Mutating a minibinder against a DUF5615 domain-containing protein

The starting design is a helical minibinder of 74 residues that rests its first and third helices against its target, a DUF5615 domain-containing protein from unclassified Aureispira.

Target sequence: MPHKFIAYRAVDSELIAAMRSNQHEVYYATELDADTSEEALCQKANGERYILLTGDKAFAQELYENQRIQFGLMLVDVREENVHARAKVVLDAIDENQDQLIGNFATVTKQSVRLKVIQGA

Starting design: SEERRIAREFKREAYGIYRATFDRPTAEGFREALAALEELRRRYEGRFVLPEMELDHRFVVDILRRNLREAEAA

Computed backbone of the complex, before any changes:
């Protein structure tokens, strides 16, 4: 089943394209809006039921610890040189965990997906 | 709306062309994908009814052009 994502901070364009090619709706925060605030993106994610997708580990931890994201949060931490291989890891992680992505903070690495329940979600 | 349906179908086709390059990530494969995107745009000539269609087309073309340059440099 397709999911809705907001891609923000350290998400490469190849991953966005790969996700869109698999029927996922990906709102790329910088495409149409030069002045995108973090607060507005978090509000959109929570209010319109988007999973927030980021490659920025510190940002993801801050969002999780301060309960700024309630619907779903995904950190991509895949150390892979080939951009297609990186995208495949993320797509496989989405496919394998898709019903568990809602309400969870997912950390995706080359080797595993770690899920932590978003408290208050 | 019919406009959103047209844009959705265009998007599906454009990203489908990009996805096909996963099986042929070579200079030839990227050239073929760029040609297919040009043909896709031609098929929708006069039917670019929402601005997101231009953004989707440009996004995929820019990625493929970068991939082609990298494949030719290798």

On binder helix 1, Y15, Y18, R19 and F22 cover target A17, A18, R20, S21 and H84, while K11 lies near target R20. On helix 3, F59, I63, R66 and N67 meet target S13, E14, I16, A17 and Y28. Residues belong to the binder unless marked as the target's. Every structure and effect here comes from computing and comparing predictions, not from measurement. Each step mutates the working design, meaning the best one so far.

1. If I were changed to H at position 63, in helix 3, would binding suffer? Result: Yes, predicted binding suffers. I63 rests against target S13 and E14, whereas the histidine variant cannot be placed reliably on the target. A polar ring may be a poor substitute for a compact aliphatic side chain here. I63 stays.

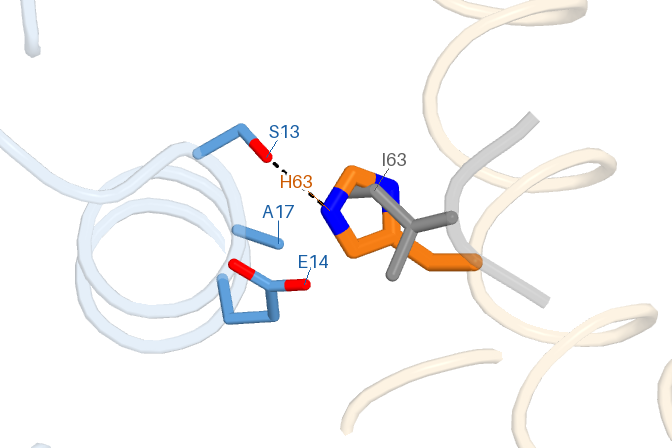
I to H at position 63, with the old side chain in gray, the new one in orange and target S13, E14 and A17 in blue. Throughout, dashed lines are the polar contacts of just the one model drawn; only those that persist from model to model count as bonds in the text.

2. Is Y to I at position 15, in helix 1, worth pursuing? Result: No, it is predicted to bind worse. Y15 lies across target A17, R20 and S21 and hydrogen-bonds to that arginine. With isoleucine, the binding arrangement becomes uncertain. The shorter, branched side chain has neither the ring nor the hydroxyl, and either loss could matter. We keep Y15.

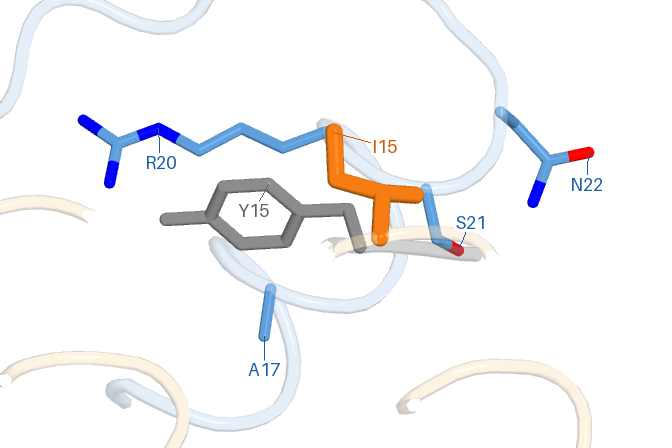
Y to I at position 15, overlaid on the earlier design's pose, with target A17, R20, S21 and N22.

3. Which direction does affinity move with I to Y at position 63? Result: Downward, in the prediction. Isoleucine's fit against target S13 and E14 again gives way to a complex with no dependable arrangement. Taken with histidine, this suggests that the site accommodates polar aromatic rings poorly. The working design is unchanged.

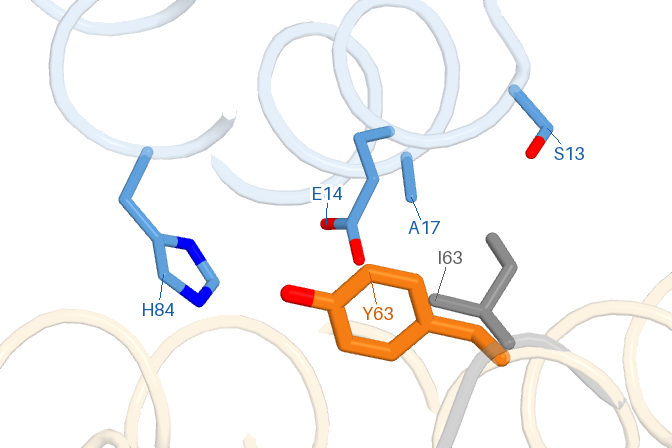
I to Y at position 63, overlaid on the earlier design's pose, with target S13, E14, A17 and H84.

4. Does A to L at position 20, in helix 1, improve the fit to the target? Result: Yes, modelled binding improves greatly. Neither alanine nor leucine holds a consistent contact with the target, so the contacts do not explain the gain. Leucine might help the binder's own helices pack, but that is conjecture. L20 joins the working design.

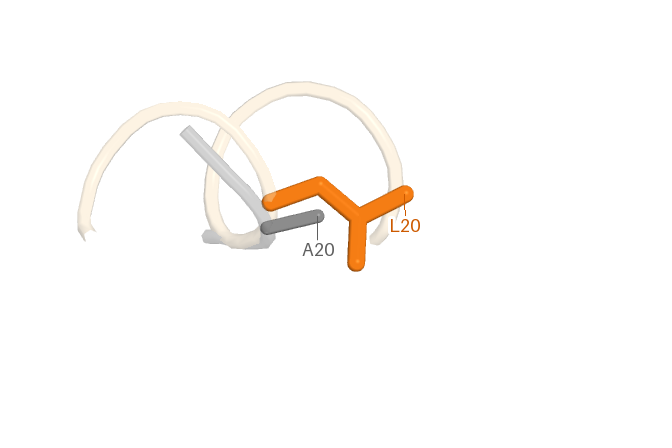
A to L at position 20, with no target residue near enough to draw.

5. Would F to L at position 22, in helix 1, compromise the binder's hold? Result: Unlikely; the hold is predicted to tighten a great deal. F22 touches target A18 and H84, while L22 keeps only the alanine. Meanwhile Y18 reaches target A18, and both P25, in a loop, and F30, in helix 2, settle against target H84. The smaller hydrophobic side chain plausibly lets its neighbours come closer. L22 is carried forward with L20.

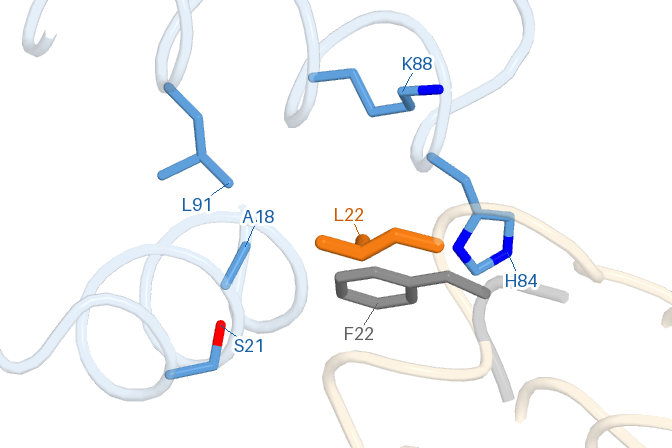
F to L at position 22, with target A18, S21, H84, K88 and L91.

6. Suppose the working design acquires R to E at position 66, in helix 3: which way would binding move? Result: Most likely far downward. R66 hydrogen-bonds to target S13 and forms a salt bridge with target E14, but E66 makes no lasting contact. Reversing the charge probably sets up repulsion from that glutamate. Farther off, R19, L22 and P25 also lose contacts. R66 stays.

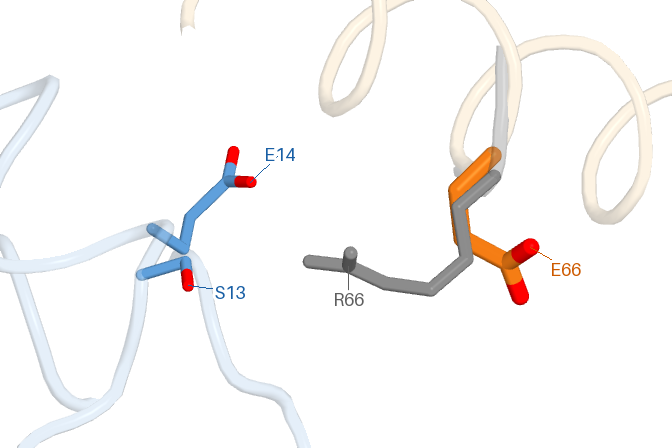
R to E at position 66, with target S13 and E14.

7. If F became L at position 59, in helix 3, would binding suffer? Result: Yes, computed binding suffers badly. In the working design, the ring spans target S13, I16, A17, Y28 and E31, of which leucine reaches only the tyrosine. L55 now touches target E31 and D56 forms a salt bridge with target R20, but R19, L22 and P25 lose contacts. This broad patch seems to need more surface than leucine offers, and F59 remains.

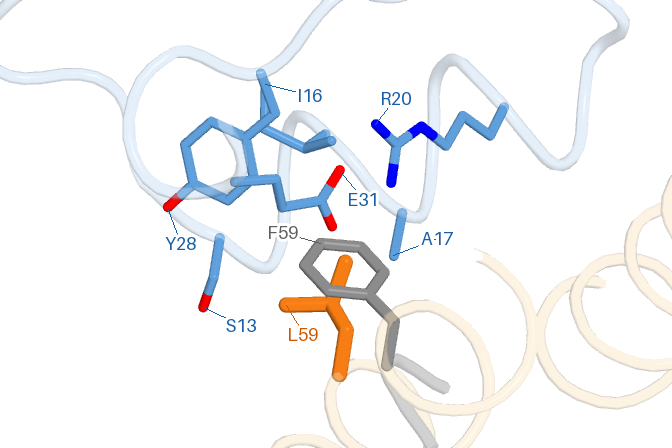
F to L at position 59, with target S13, I16, A17, R20, Y28 and E31.

8. Is Y to M at position 18, in helix 1, worth pursuing? Result: No, it is expected to bind worse. Y18 covers target A17 and A18 and hydrogen-bonds to the backbone of target E14. Methionine retains only target A17. L22 also trades target A18 for target H84, and R19 loses a hydrogen bond to target S21. A flexible chain may cover the alanines less well than a flat ring. The mutation is dropped.

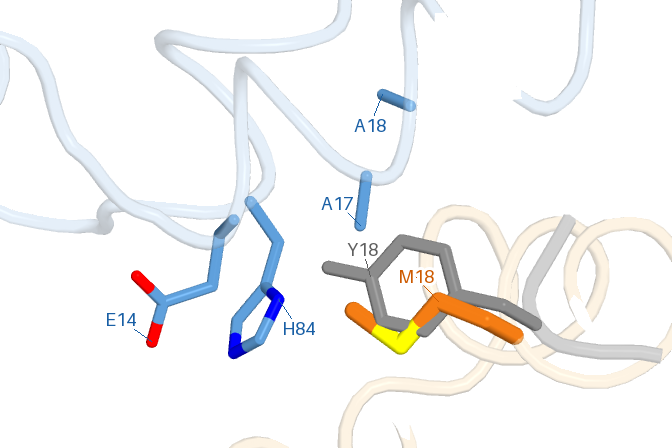
Y to M at position 18, with target E14, A17, A18 and H84.

9. Where does affinity go with L to G at position 22? Result: Steeply downward, by prediction. L22 leans on target A18, while the glycine variant has no reliable placement. Glycine removes the side chain and tends to loosen helices. Read alongside step 5, this suggests that the position prefers moderate hydrophobic bulk. We keep L22.

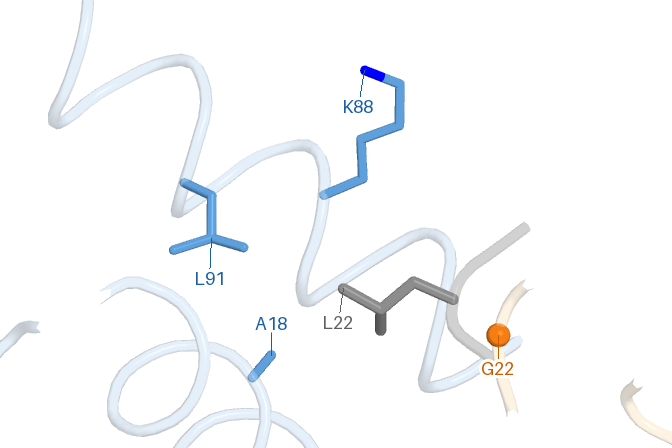
L to G at position 22, with target A18, K88 and L91.

10. Does Y to W at position 18 improve complementarity? Result: No, modelled binding becomes much worse. Tryptophan still covers target A17 and A18 and adds target S21, but gives up the backbone hydrogen bond to target E14. N67 gains a bond to that glutamate. L22 moves from target A18 to target H84, which P25 and F30 both leave. The larger ring may disturb the surrounding fit, and it is not adopted.

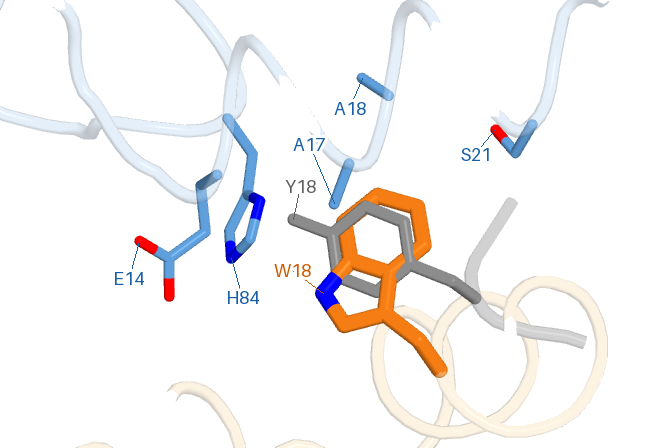
Y to W at position 18, with target E14, A17, A18, S21 and H84.

11. Would N to H at position 67, in helix 3, compromise the hold? Result: Yes, the predicted hold weakens. In the working design N67 only grazes target E14 and H84, whereas histidine presses against the glutamate and hydrogen-bonds to it. L22 gains target H84, but Y18 and L22 both leave target A18, and R19 loses a bond to target S21. The local gain seems to come at the expense of helix 1. N67 stays.

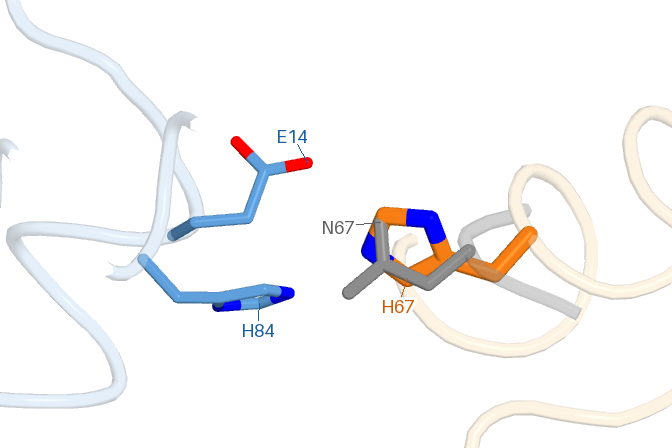
N to H at position 67, with target E14 and H84.

12. If the working design takes on N to Q at position 67, which way would binding move? Result: Downward, according to the prediction. Glutamine carries the same amide on a longer stem and hydrogen-bonds to target E14. Yet R19 loses a bond to target S21, and F30 parts from target H84. Even this modest extension may unsettle the interface, so we retain asparagine.

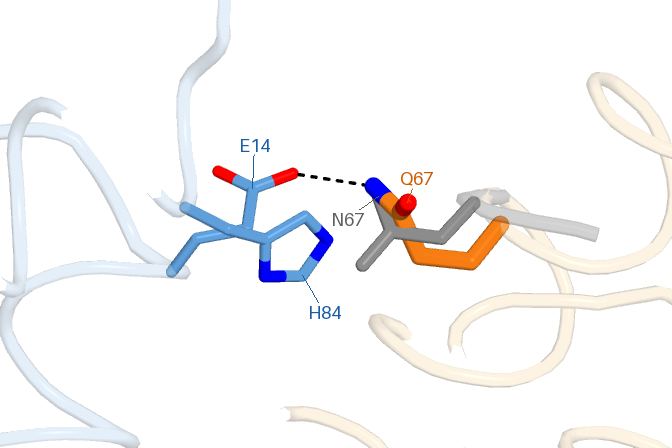
N to Q at position 67, with target E14 and H84.

13. If we made N to R at position 67, would binding suffer? Result: Yes, it is predicted to suffer severely. Where asparagine brushes target H84, arginine lies against it and forms a hydrogen bond. L22 also reaches that histidine, but R19 again loses a bond to target S21. All three larger replacements share that loss, which suggests that a small side chain here helps preserve the fit of helix 1. N67 remains.

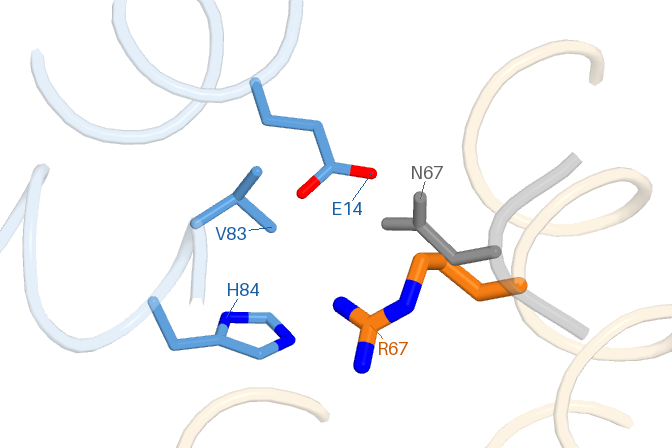
N to R at position 67, with target E14, V83 and H84.

14. Is K to L at position 11, in helix 1, worth pursuing? Result: Not for binding, which is computed to be about the same. K11 puts a positive charge near target R20, and leucine removes it without establishing a contact of its own. Any repulsion was perhaps mild, since lysine is flexible and water screens exposed charges. The working design keeps K11.

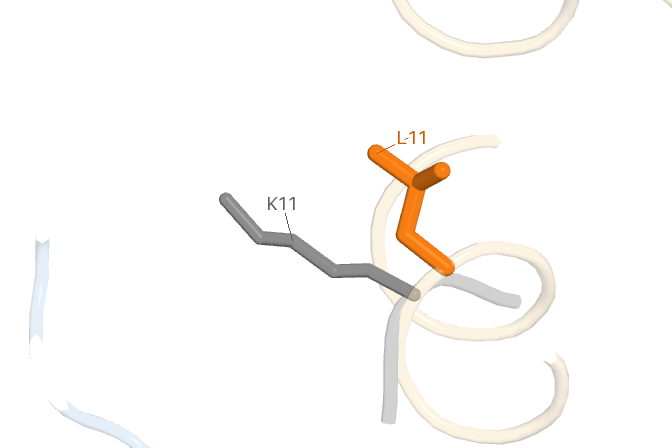
K to L at position 11, with no target residue near enough to draw.

15. Which direction does affinity move with Y to F at position 15? Result: Predicted affinity falls sharply. The ring still lies over target A17, R20 and S21, but the hydrogen bond to the arginine disappears. R19 also loses a bond to target S21, and F59 leaves target Y28. Because only the hydroxyl is removed, we can infer that it helps anchor this region. Y15 stays.

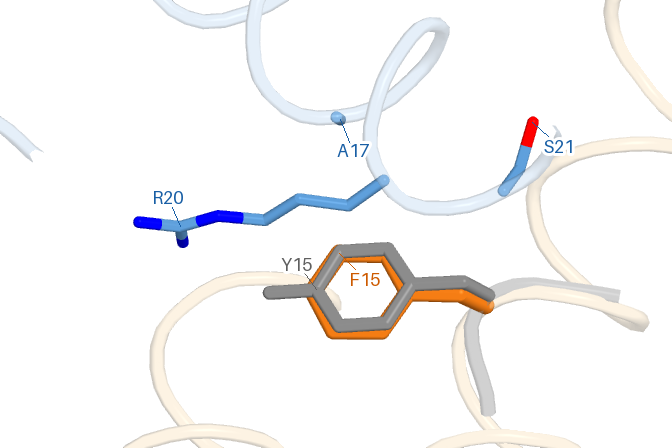
Y to F at position 15, with target A17, R20 and S21.

16. Does R to P at position 19, in helix 1, improve complementarity? Result: No, computed binding worsens greatly. R19 rests on target S21 and hydrogen-bonds to its backbone, its side chain and target N22. Proline sustains none of this. The binder shifts, with Y18 and L22 leaving target A18 and P25 leaving target H84. Proline may also distort the helix, an effect we cannot separate from the loss of arginine. We keep R19.

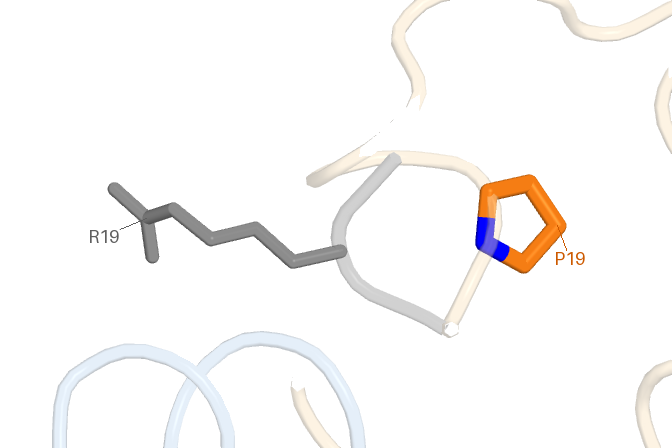
R to P at position 19, with the old binder overlaid on the new pose and no target residue near enough to draw.

17. Would Y to F at position 18 compromise the hold? Result: Unlikely; the hold is expected to tighten. Phenylalanine still covers target A17 and A18, and rests against target E14 instead of bonding to its backbone. N67 gains a hydrogen bond to that glutamate, while I63 loses touch with it and R66 loses its salt bridge. Considering methionine and tryptophan too, this site seems to prefer a single aromatic ring with no hydroxyl. F18 joins L20 and L22 in the working design.

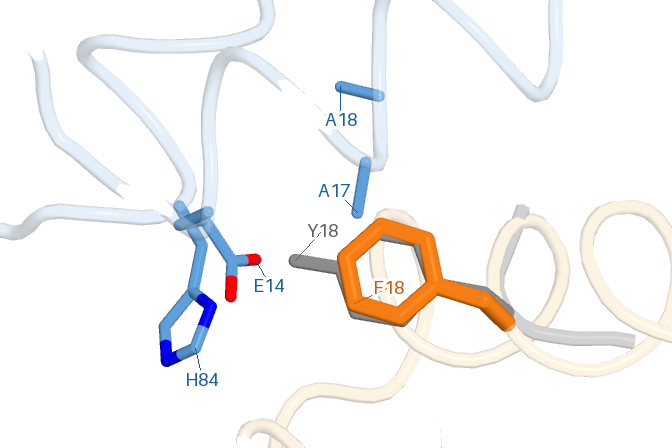
Y to F at position 18, with target E14, A17, A18 and H84.

18. Imagine the working design acquires F to E at position 59: where would binding go? Result: It is predicted to go down. Glutamate hydrogen-bonds to target Y28 but gives up the ring's packing across target S13, I16, A17 and Y28. L22 gains a contact with target K88. As with leucine at position 59, reaching the tyrosine alone appears not to replace broad coverage. F59 stays.

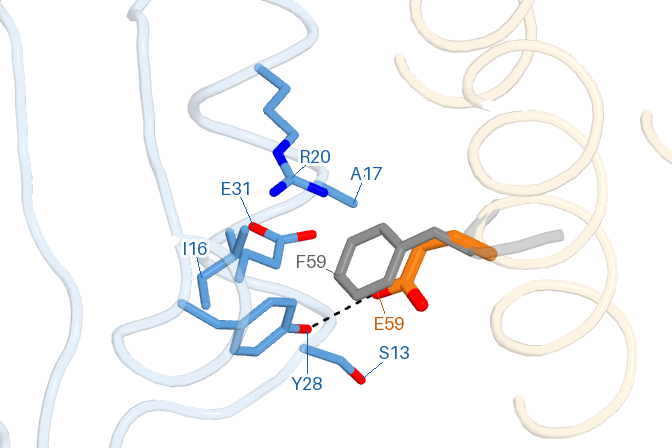
F to E at position 59, with target S13, I16, A17, R20, Y28 and E31.

19. If R were changed to Q at position 12, in helix 1, would binding suffer? Result: No, modelled binding holds roughly steady. R12 only skims target Q23, in a loop, and glutamine makes no consistent contact. This position at the rim probably contributes little, and R12 is retained.

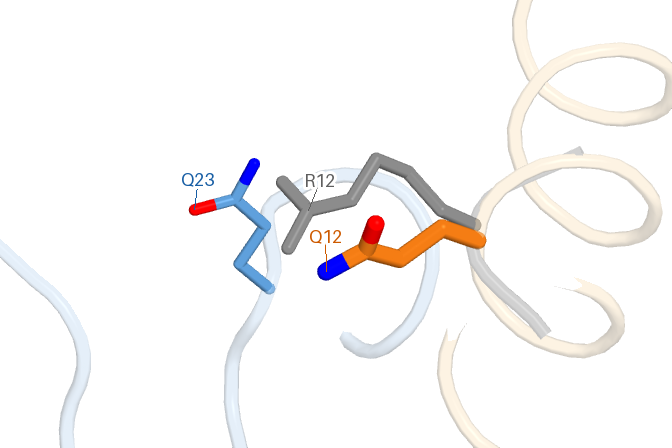
R to Q at position 12, with target Q23.

The best design overall comes from step 17 and combines Y to F at position 18, A to L at position 20 and F to L at position 22. It is predicted to bind far better than the start, and its interface is modelled with confidence.

Final design: SEERRIAREFKREAYGIFRLTLDRPTAEGFREALAALEELRRRYEGRFVLPEMELDHRFVVDILRRNLREAEAA

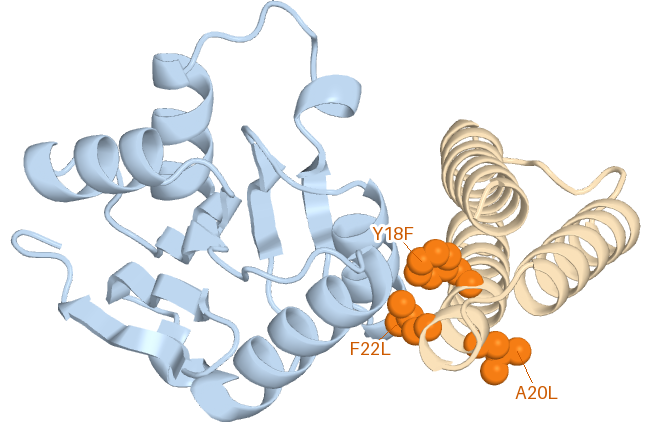
The whole final complex, with the target in pale blue, the binder in pale orange and side chains that differ from the start as orange spheres.

So what does this target want from a binder? The predictions favor hydrophobic side chains sized to its helical surface: phenylalanine at 18 over target A17 and A18, leucine at 22 beside target A18, phenylalanine at 59 reaching across to the strand residue Y28 of the target, and isoleucine at 63 against target S13. They also favor leucine at 20, for reasons the contacts do not reveal.

Around that packing, they favor particular polar partners: Y15 with its hydroxyl for target R20, R19 for target S21, R66 for target S13 and a small N67 beside target E14. In the final model, P25 and F30 also rest on target H84 and D23 forms a salt bridge with target K88, though no step tests those positions.

The predictions argue against polar rings at 63, a negative charge at 66, larger side chains at 67, proline at 19, glycine at 22, methionine or tryptophan at 18, and losing the ring at 59 or the hydroxyl at 15. They favor weighing each new contact against what is lost elsewhere, and judging each site separately, since the same tyrosine-to-phenylalanine mutation lowers predicted affinity at 15 and raises it at 18.